Fitting a nanobody to a helical face of an iron-containing redox enzyme

This site posed a problem of mixed chemistry. Its helices and adjoining loops placed methionines, phenylalanines and other oily side chains beside serines and acidic residues, so a binder had to cover hydrophobic surface without stranding polar groups. The target was an iron-containing redox enzyme family protein from Alphaproteobacteria, possibly a single domain of it. All structures and outcomes here came from prediction, and real binding may differ.

Target sequence: MIPSFLVLLHQIMRASLPVMEAAVRRCEAIGDADPVCAPLAAYLAHHIDEERDHDVWALEDLEAAGFDPKIAIRQVPPPSVARLAGAQRYWVEHHHPVMLLGCIMVLESFPPSEEIIDQMRDRSGLPEESFRTFRLHGALDPQHSADLFDCIDRLPLTPYDVDMIATSMIASMESLTECIGALRPIDWQTRRAA

Starting nanobody, numbered sequentially rather than by an antibody scheme: EVQLVESGGGLVQAGGSLRLFCAASGFTVSNDVMAWLRQAPGKRREWVALISGKGITYYADSVKDRFTISRDNAKNTVSLQMNSLKPEDTAIYFCARFLSGGDYLWGQGTQVTVSS

Modelled complex:
Amino acid sequence: MIPSFLVLLHQIMRASLPVMEAAVRRCEAIGDADPVCAPLAAYLAHHIDEERDHDVWALEDLEAAGFDPKIAIRQVPPPSVARLAGAQRYWVEHHHPVMLLGCIMVLESFPPSEEIIDQMRDRSGLPEESFRTFRLHGALDPQHSADLFDCIDRLPLTPYDVDMIATSMIASMESLTECIGALRPIDWQTRRAA
Amino acid sequence: EVQLVESGGGLVQAGGSLRLFCAASGFTVSNDVMAWLRQAPGKRREWVALISGKGITYYADSVKDRFTISRDNAKNTVSLQMNSLKPEDTAIYFCARFLSGGDYLWGQGTQVTVSS
Repeated sequence: MIPSFLVLLHQIMRASLPVMEAAVRRCEAIGDADPVCAPLAAYLAHHIDEERDHDVWALEDLEAAGFDPKIAIRQVPPPSVARLAGAQRYWVEHHHPVMLLGCIMVLESFPPSEEIIDQMRDRSGLPEESFRTFRLHGALDPQHSADLFDCIDRLPLTPYDVDMIATSMIASMESLTECIGALRPIDWQTRRAA
Repeated sequence: EVQLVESGGGLVQAGGSLRLFCAASGFTVSNDVMAWLRQAPGKRREWVALISGKGITYYADSVKDRFTISRDNAKNTVSLQMNSLKPEDTAIYFCARFLSGGDYLWGQGTQVTVSS
């Protein structure tokens, strides 16, 4: 199941940057009309820089484990992934970009601990190189969490903003749980023979 | 090891009160965004209360003025005081933490049952 989990991470992460970029553009379009938007855009711009290429890392981990990344890219994202990313795109484009913070809160809390990663490696028998994306997220997460908390604490949030963020947060928790529950083996018909 | 453990649930008569506790181990709850969520049988999970790192509190409309979220940094806990309880408050209540490096988005929950 680890290769399927890496495909899931790839599918989620490849959607994340474009949604954050859309949220920055939406913040710029709303401008000073909402005092939340400028500091939110600043946070998102910094977060975008830190998250660049993480979707490619998941593909590299798959290749290190002997799985063809072209097969991974061709996997149709399940409805749960589409709901996770699609809801955020809808809210960012058609309501308010602050709602993306709810999803970011969930995703930043999701990475498994070092102990769980060790168990995954030991049970799977896969090489350590297949777990680099998991390990790197664990190493970066304290800084990402601090940046997120600073953003939330400094934003001039109204009760309506909090309701929007909480709505997005709950939807993201539910969708991510469904994503994990929907994992199944992928047919990795490799053509490594000469 | 990072854990959130909810406690304080139970059976209570309508109009009564309960206080829920969320004990954190392996980290401190200071400066975290912490929340209480609930899920009634057959219903979607909903948010109940949230406390920011600055201590600013927010409540869902259904519980506003009846519930109070608070943080005790000395005890490393977050609590939910629930007053004027109603049968529709019957649910499993979950404590949630929003910071990177955690293994859980929420704990295992504590049952609150409000009888009429």

Initially, the binder's framework residues L37, W47 and W106 covered a target stretch from V162 to M173. In CDR3, F98 lay against the target's M105, M169 and M173, while K54 in CDR2 reached its D153. Each candidate was made from, and compared with, the best design so far, called the template. All mutations were in the binder.

1. K54L/S100K was inferior by the score and was discarded. K54 had lain against the target's D153 and hydrogen-bonded to it through the backbone, while S100 had grazed its S109 and S145. The candidate could not be placed reliably. Removing a positive charge beside an aspartate may have hurt, but so may the long lysine at 100.

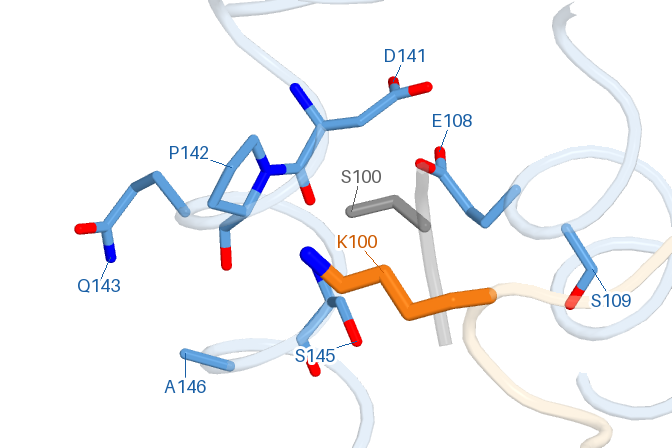
S100K laid onto the template's pose near target S109, D141 and S145, with the old side chain gray, the new one orange and target residues blue. The close-ups each come from a single predicted structure, whose polar contacts are dashed; the discussion ignores those that don't recur across predictions.

2. S100T came out about level by the score, so the template stayed. Serine had brushed the target's S109 and S145, and threonine brushed only S109. Keeping the hydroxyl and adding a methyl apparently mattered little at so loose a contact.

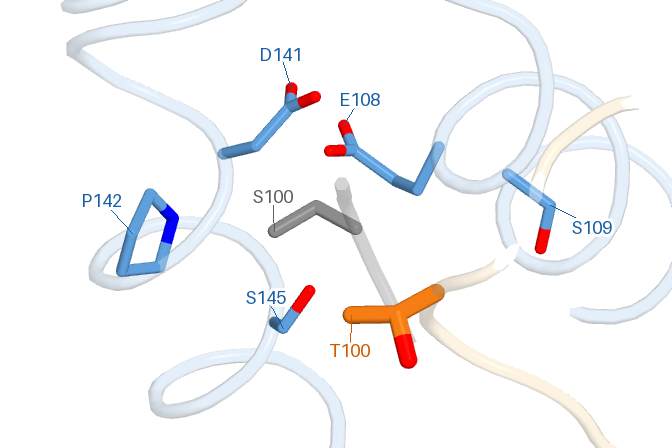
S100T near target S109, D141 and S145.

3. L99I/G102D proved far inferior by the score and was dropped. In CDR3, L99 had rested on the target's F149, and G102 had skimmed its S109, F110 and P111. No dependable pose remained. Branching near the backbone at 99, or a carboxylate replacing the flexible glycine, could each have disturbed the loop.

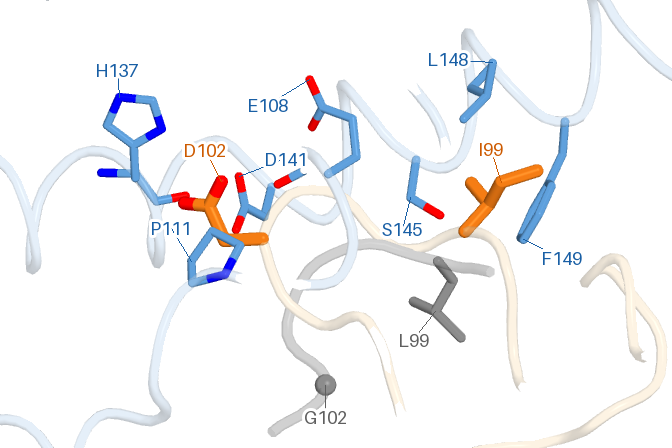
L99I/G102D laid onto the template's pose near target P111, D141 and F149.

4. A96E/L105I was inferior by the score and was not kept. A96 had just reached the target's M173, and L105 had sat against V106 and M173. The new placement was uncertain. A charge beside that oily patch was a plausible cost, although the reshaped side chain at 105 may have contributed.

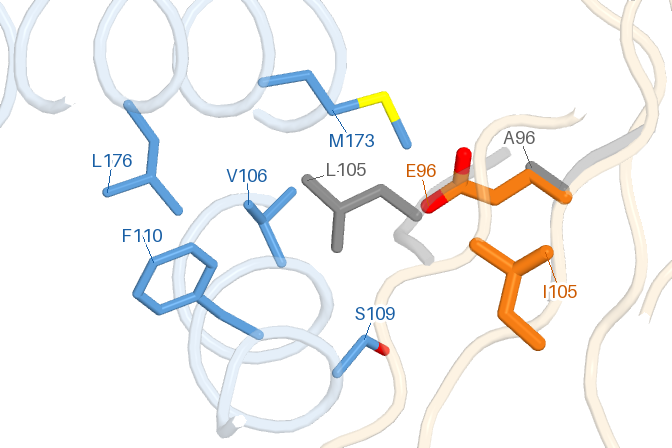
A96E/L105I laid onto the template's pose near target V106, F110 and M173.

5. With G101M/L105P, the candidate was inferior by the score, leaving the template unchanged. G101 had made no lasting target contact, whereas L105 had covered V106 and M173. The complex could not be modelled with confidence. Proline shortens the side chain and restricts the backbone, but its effect could not be separated from that of the methionine.

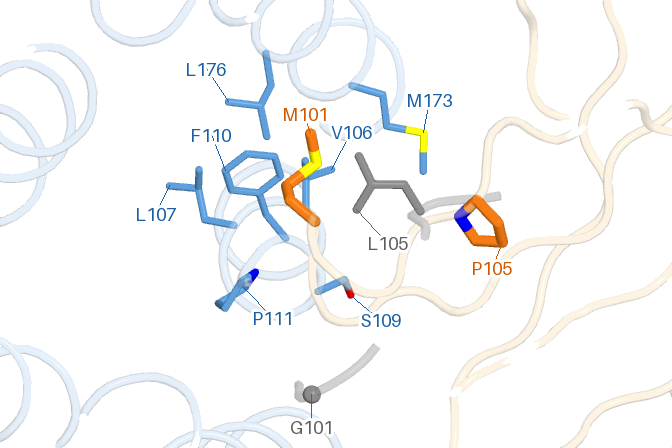
G101M/L105P laid onto the template's pose near target V106, P111 and M173.

6. N31V/L99G was far superior by the score and became the template. In CDR1, N31 had grazed the target's F149, while V31 had no steady partner. Position 99 traded leucine's contact with F149 for a backbone hydrogen bond to the target's S109. Elsewhere, the binder's K54 gained a salt bridge to D150, and its F98 reached V106. Glycine may have let CDR3 settle more closely, though neither mutation was tested alone.

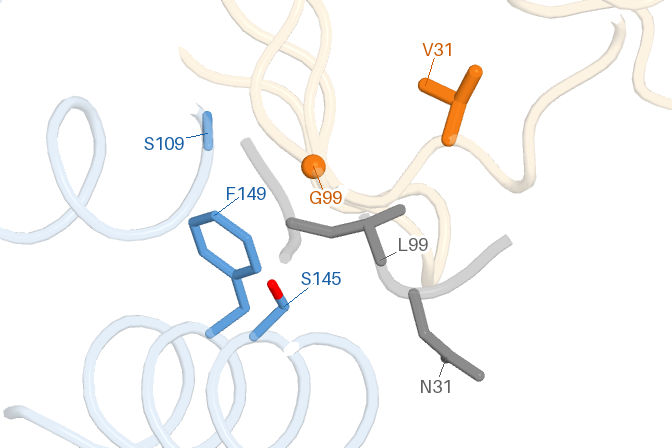
N31V/L99G near target S109, S145 and F149.

7. F98Y, on its own, was far inferior by the score and was rejected. The phenylalanine had nestled among the target's M105, V106, M169 and M173, and with tyrosine no trustworthy pose emerged. The added hydroxyl was probably costly in surroundings with so little to hydrogen-bond to.

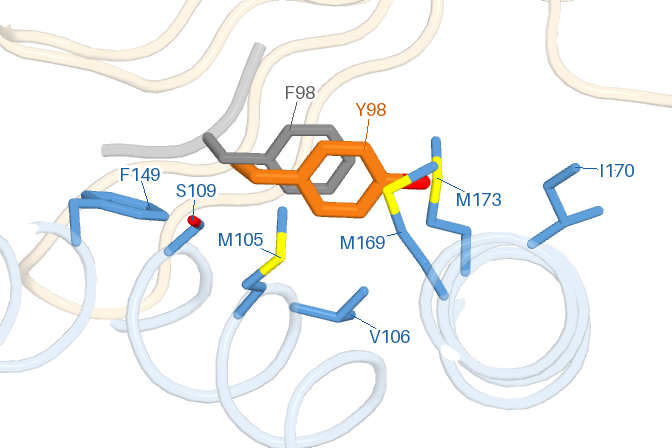
F98Y laid onto the template's pose among target M105, V106, M169 and M173.

8. V33L/I56L was superior by the score, and both mutations were carried forward. In the template, V33 of CDR1 had contacted only the target's F149, whereas the longer leucine also reached M105. In CDR2, L56 lay against D153 as isoleucine had. The binder's S100 gained contact with P142 and a backbone hydrogen bond to S145. Fuller hydrophobic coverage at 33 was a likely contributor, though it was not isolated.

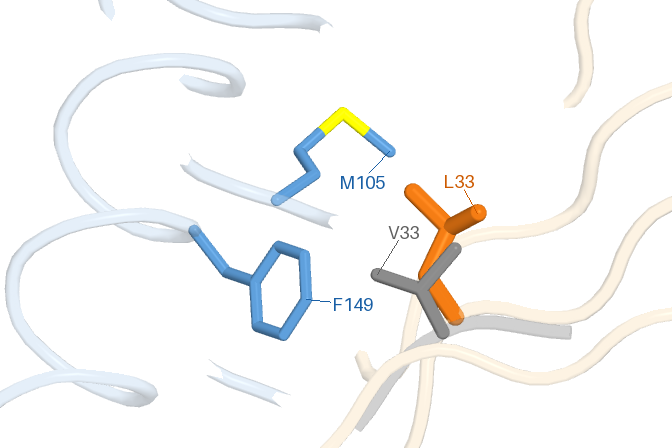
V33L beside target M105 and F149.

9. K54F was far inferior by the score, so lysine stayed. It had formed a salt bridge with the target's D150 and leaned on D153, and the phenylalanine version had no credible placement. An uncharged ring could not pair with those carboxylates, which suggested that the charge mattered and fitted the earlier result with leucine here.

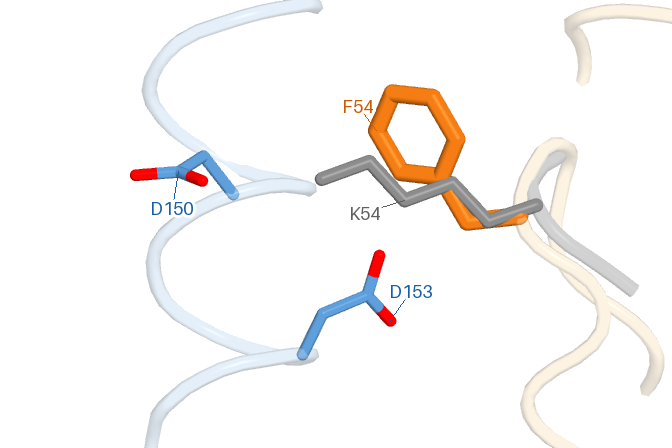
K54F laid onto the template's pose beside target D150 and D153.

10. F98V/G101N turned out far inferior by the score and was set aside. Valine kept the target's M105 and M169 but lost V106 and M173, and N101 lost glycine's light touch on P111 and S113. The binder's L37 also parted from M173, and its S100 from P142. New hydrogen bonds, from S100 to the target's S145 and Y104 to its T177, did not compensate. Valine probably underfilled the hydrophobic patch, though the asparagine may have shared the blame.

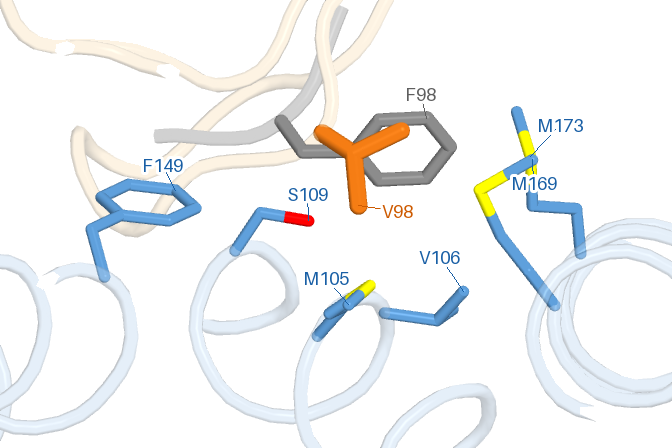
F98V near target M105, V106, M169 and M173.

11. F98K/G102F was far inferior by the score and went no further. The pose shifted, with K98 leaving the hydrophobic patch to hydrogen-bond to the backbone of the target's S109. Where G102 had skimmed S109 through P111, F102 lay against F5, P112, M120 and F134. Other contacts formed, but the binder's G99 lost its bond to S109, and its L37 lost M173. The new hydrophobic contacts apparently could not replace the original arrangement.

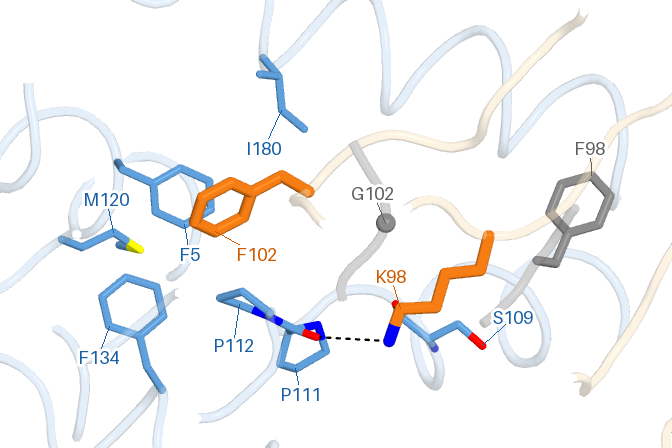
F98K/G102F with the old binder laid onto the new pose, near target F5, S109, P112, M120 and F134.

12. By the score, G99H/S100N was inferior, and the template stood. H99 preserved the backbone hydrogen bond to the target's S109, so that bond did not require glycine. N100 rested on S145 but lacked serine's backbone bond to it and its contacts with D141 and P142. Those losses, or the added bulk in the loop, may have outweighed new contacts from the binder's Y104 to F110 and L176.

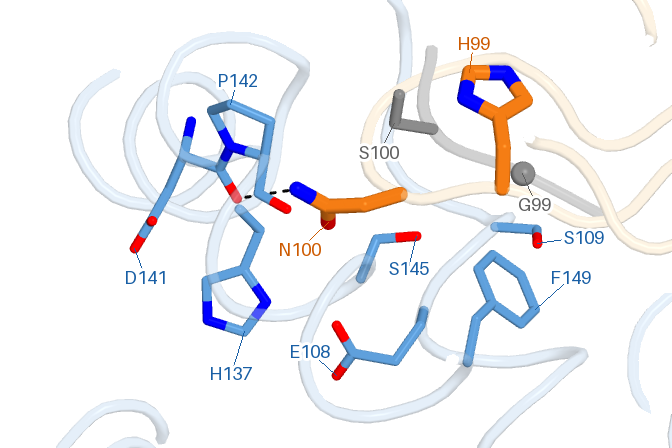
G99H/S100N near target S109, D141, P142 and S145.

13. F98W was far inferior by the score and was not adopted. Tryptophan met the same target residues as phenylalanine, namely M105, V106, M169 and M173, so the contacts did not explain the drop. The larger ring, with its polar NH, may have fitted less comfortably.

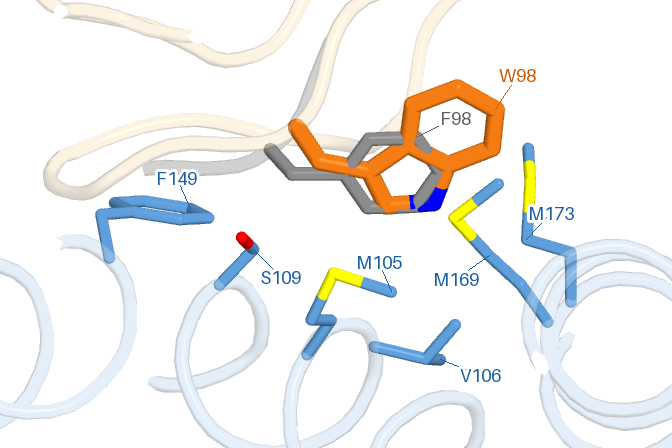
F98W among target M105, V106, M169 and M173.

14. L56K/F98Y was inferior by the score and was discarded. K56 exchanged leucine's packing against the target's D153 for a hydrogen bond to that residue's backbone, and the binder's S100 lost P142. This time tyrosine held phenylalanine's contacts, so it could occupy the patch. Its hydroxyl may still have carried a penalty, but the lysine and the changed template prevented a clean comparison with candidate 7.

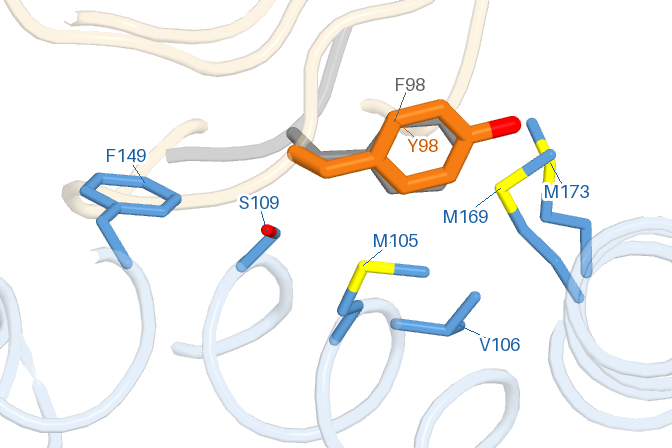
F98Y among target M105, V106, M169 and M173.

15. V31M was superior by the score and became the template. Neither valine nor methionine touched the target consistently. The binder's F98 gained the target's F149, while its S100 lost P142. Any benefit was presumably indirect, perhaps through the arrangement of neighboring loops, and the contacts did not settle the cause.

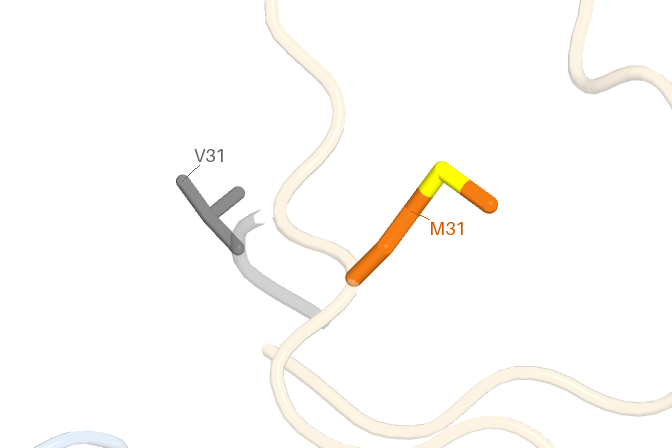
V31M, with no target residue close enough to be drawn.

Candidate 15 was the best overall. It carried N31M/V33L/I56L/L99G relative to the start, was far superior to it by the score, and had a confidently predicted interface.

Final nanobody: EVQLVESGGGLVQAGGSLRLFCAASGFTVSMDLMAWLRQAPGKRREWVALISGKGLTYYADSVKDRFTISRDNAKNTVSLQMNSLKPEDTAIYFCARFGSGGDYLWGQGTQVTVSS

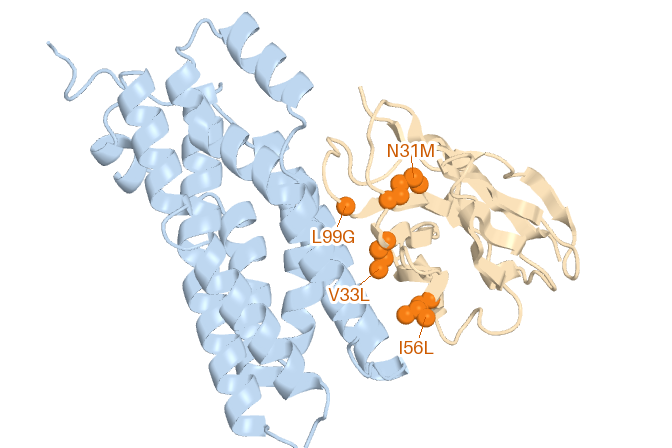
The final complex, with the target pale blue, the binder pale orange and side chains that differ from the start as orange spheres.

For this target, the predictions favored a hydrophobic center with well-matched polar edges. The binder's F98 formed that center against the target's M105, V106, F149, M169 and M173, flanked by L33 on M105 and F149, and by L37, L105 and W106 around M173. The binder's W47 and Y58 extended coverage to V162, although these and the other framework contacts went untested. At the edges, the favored design had a positive K54 opposite the target's D150 and D153, leucine at 56, glycine at 99 bonding through its backbone to S109, and a small serine at 100. Methionine was preferred to valine at 31 without a steady contact of its own.

The clearest things to avoid were a hydroxyl or larger ring at 98 and an uncharged aromatic at 54. Smaller or charged residues at 98, and replacements of A96, G101, G102 or L105, were also disfavored, but were tried only in pairs, so the evidence against each was weaker.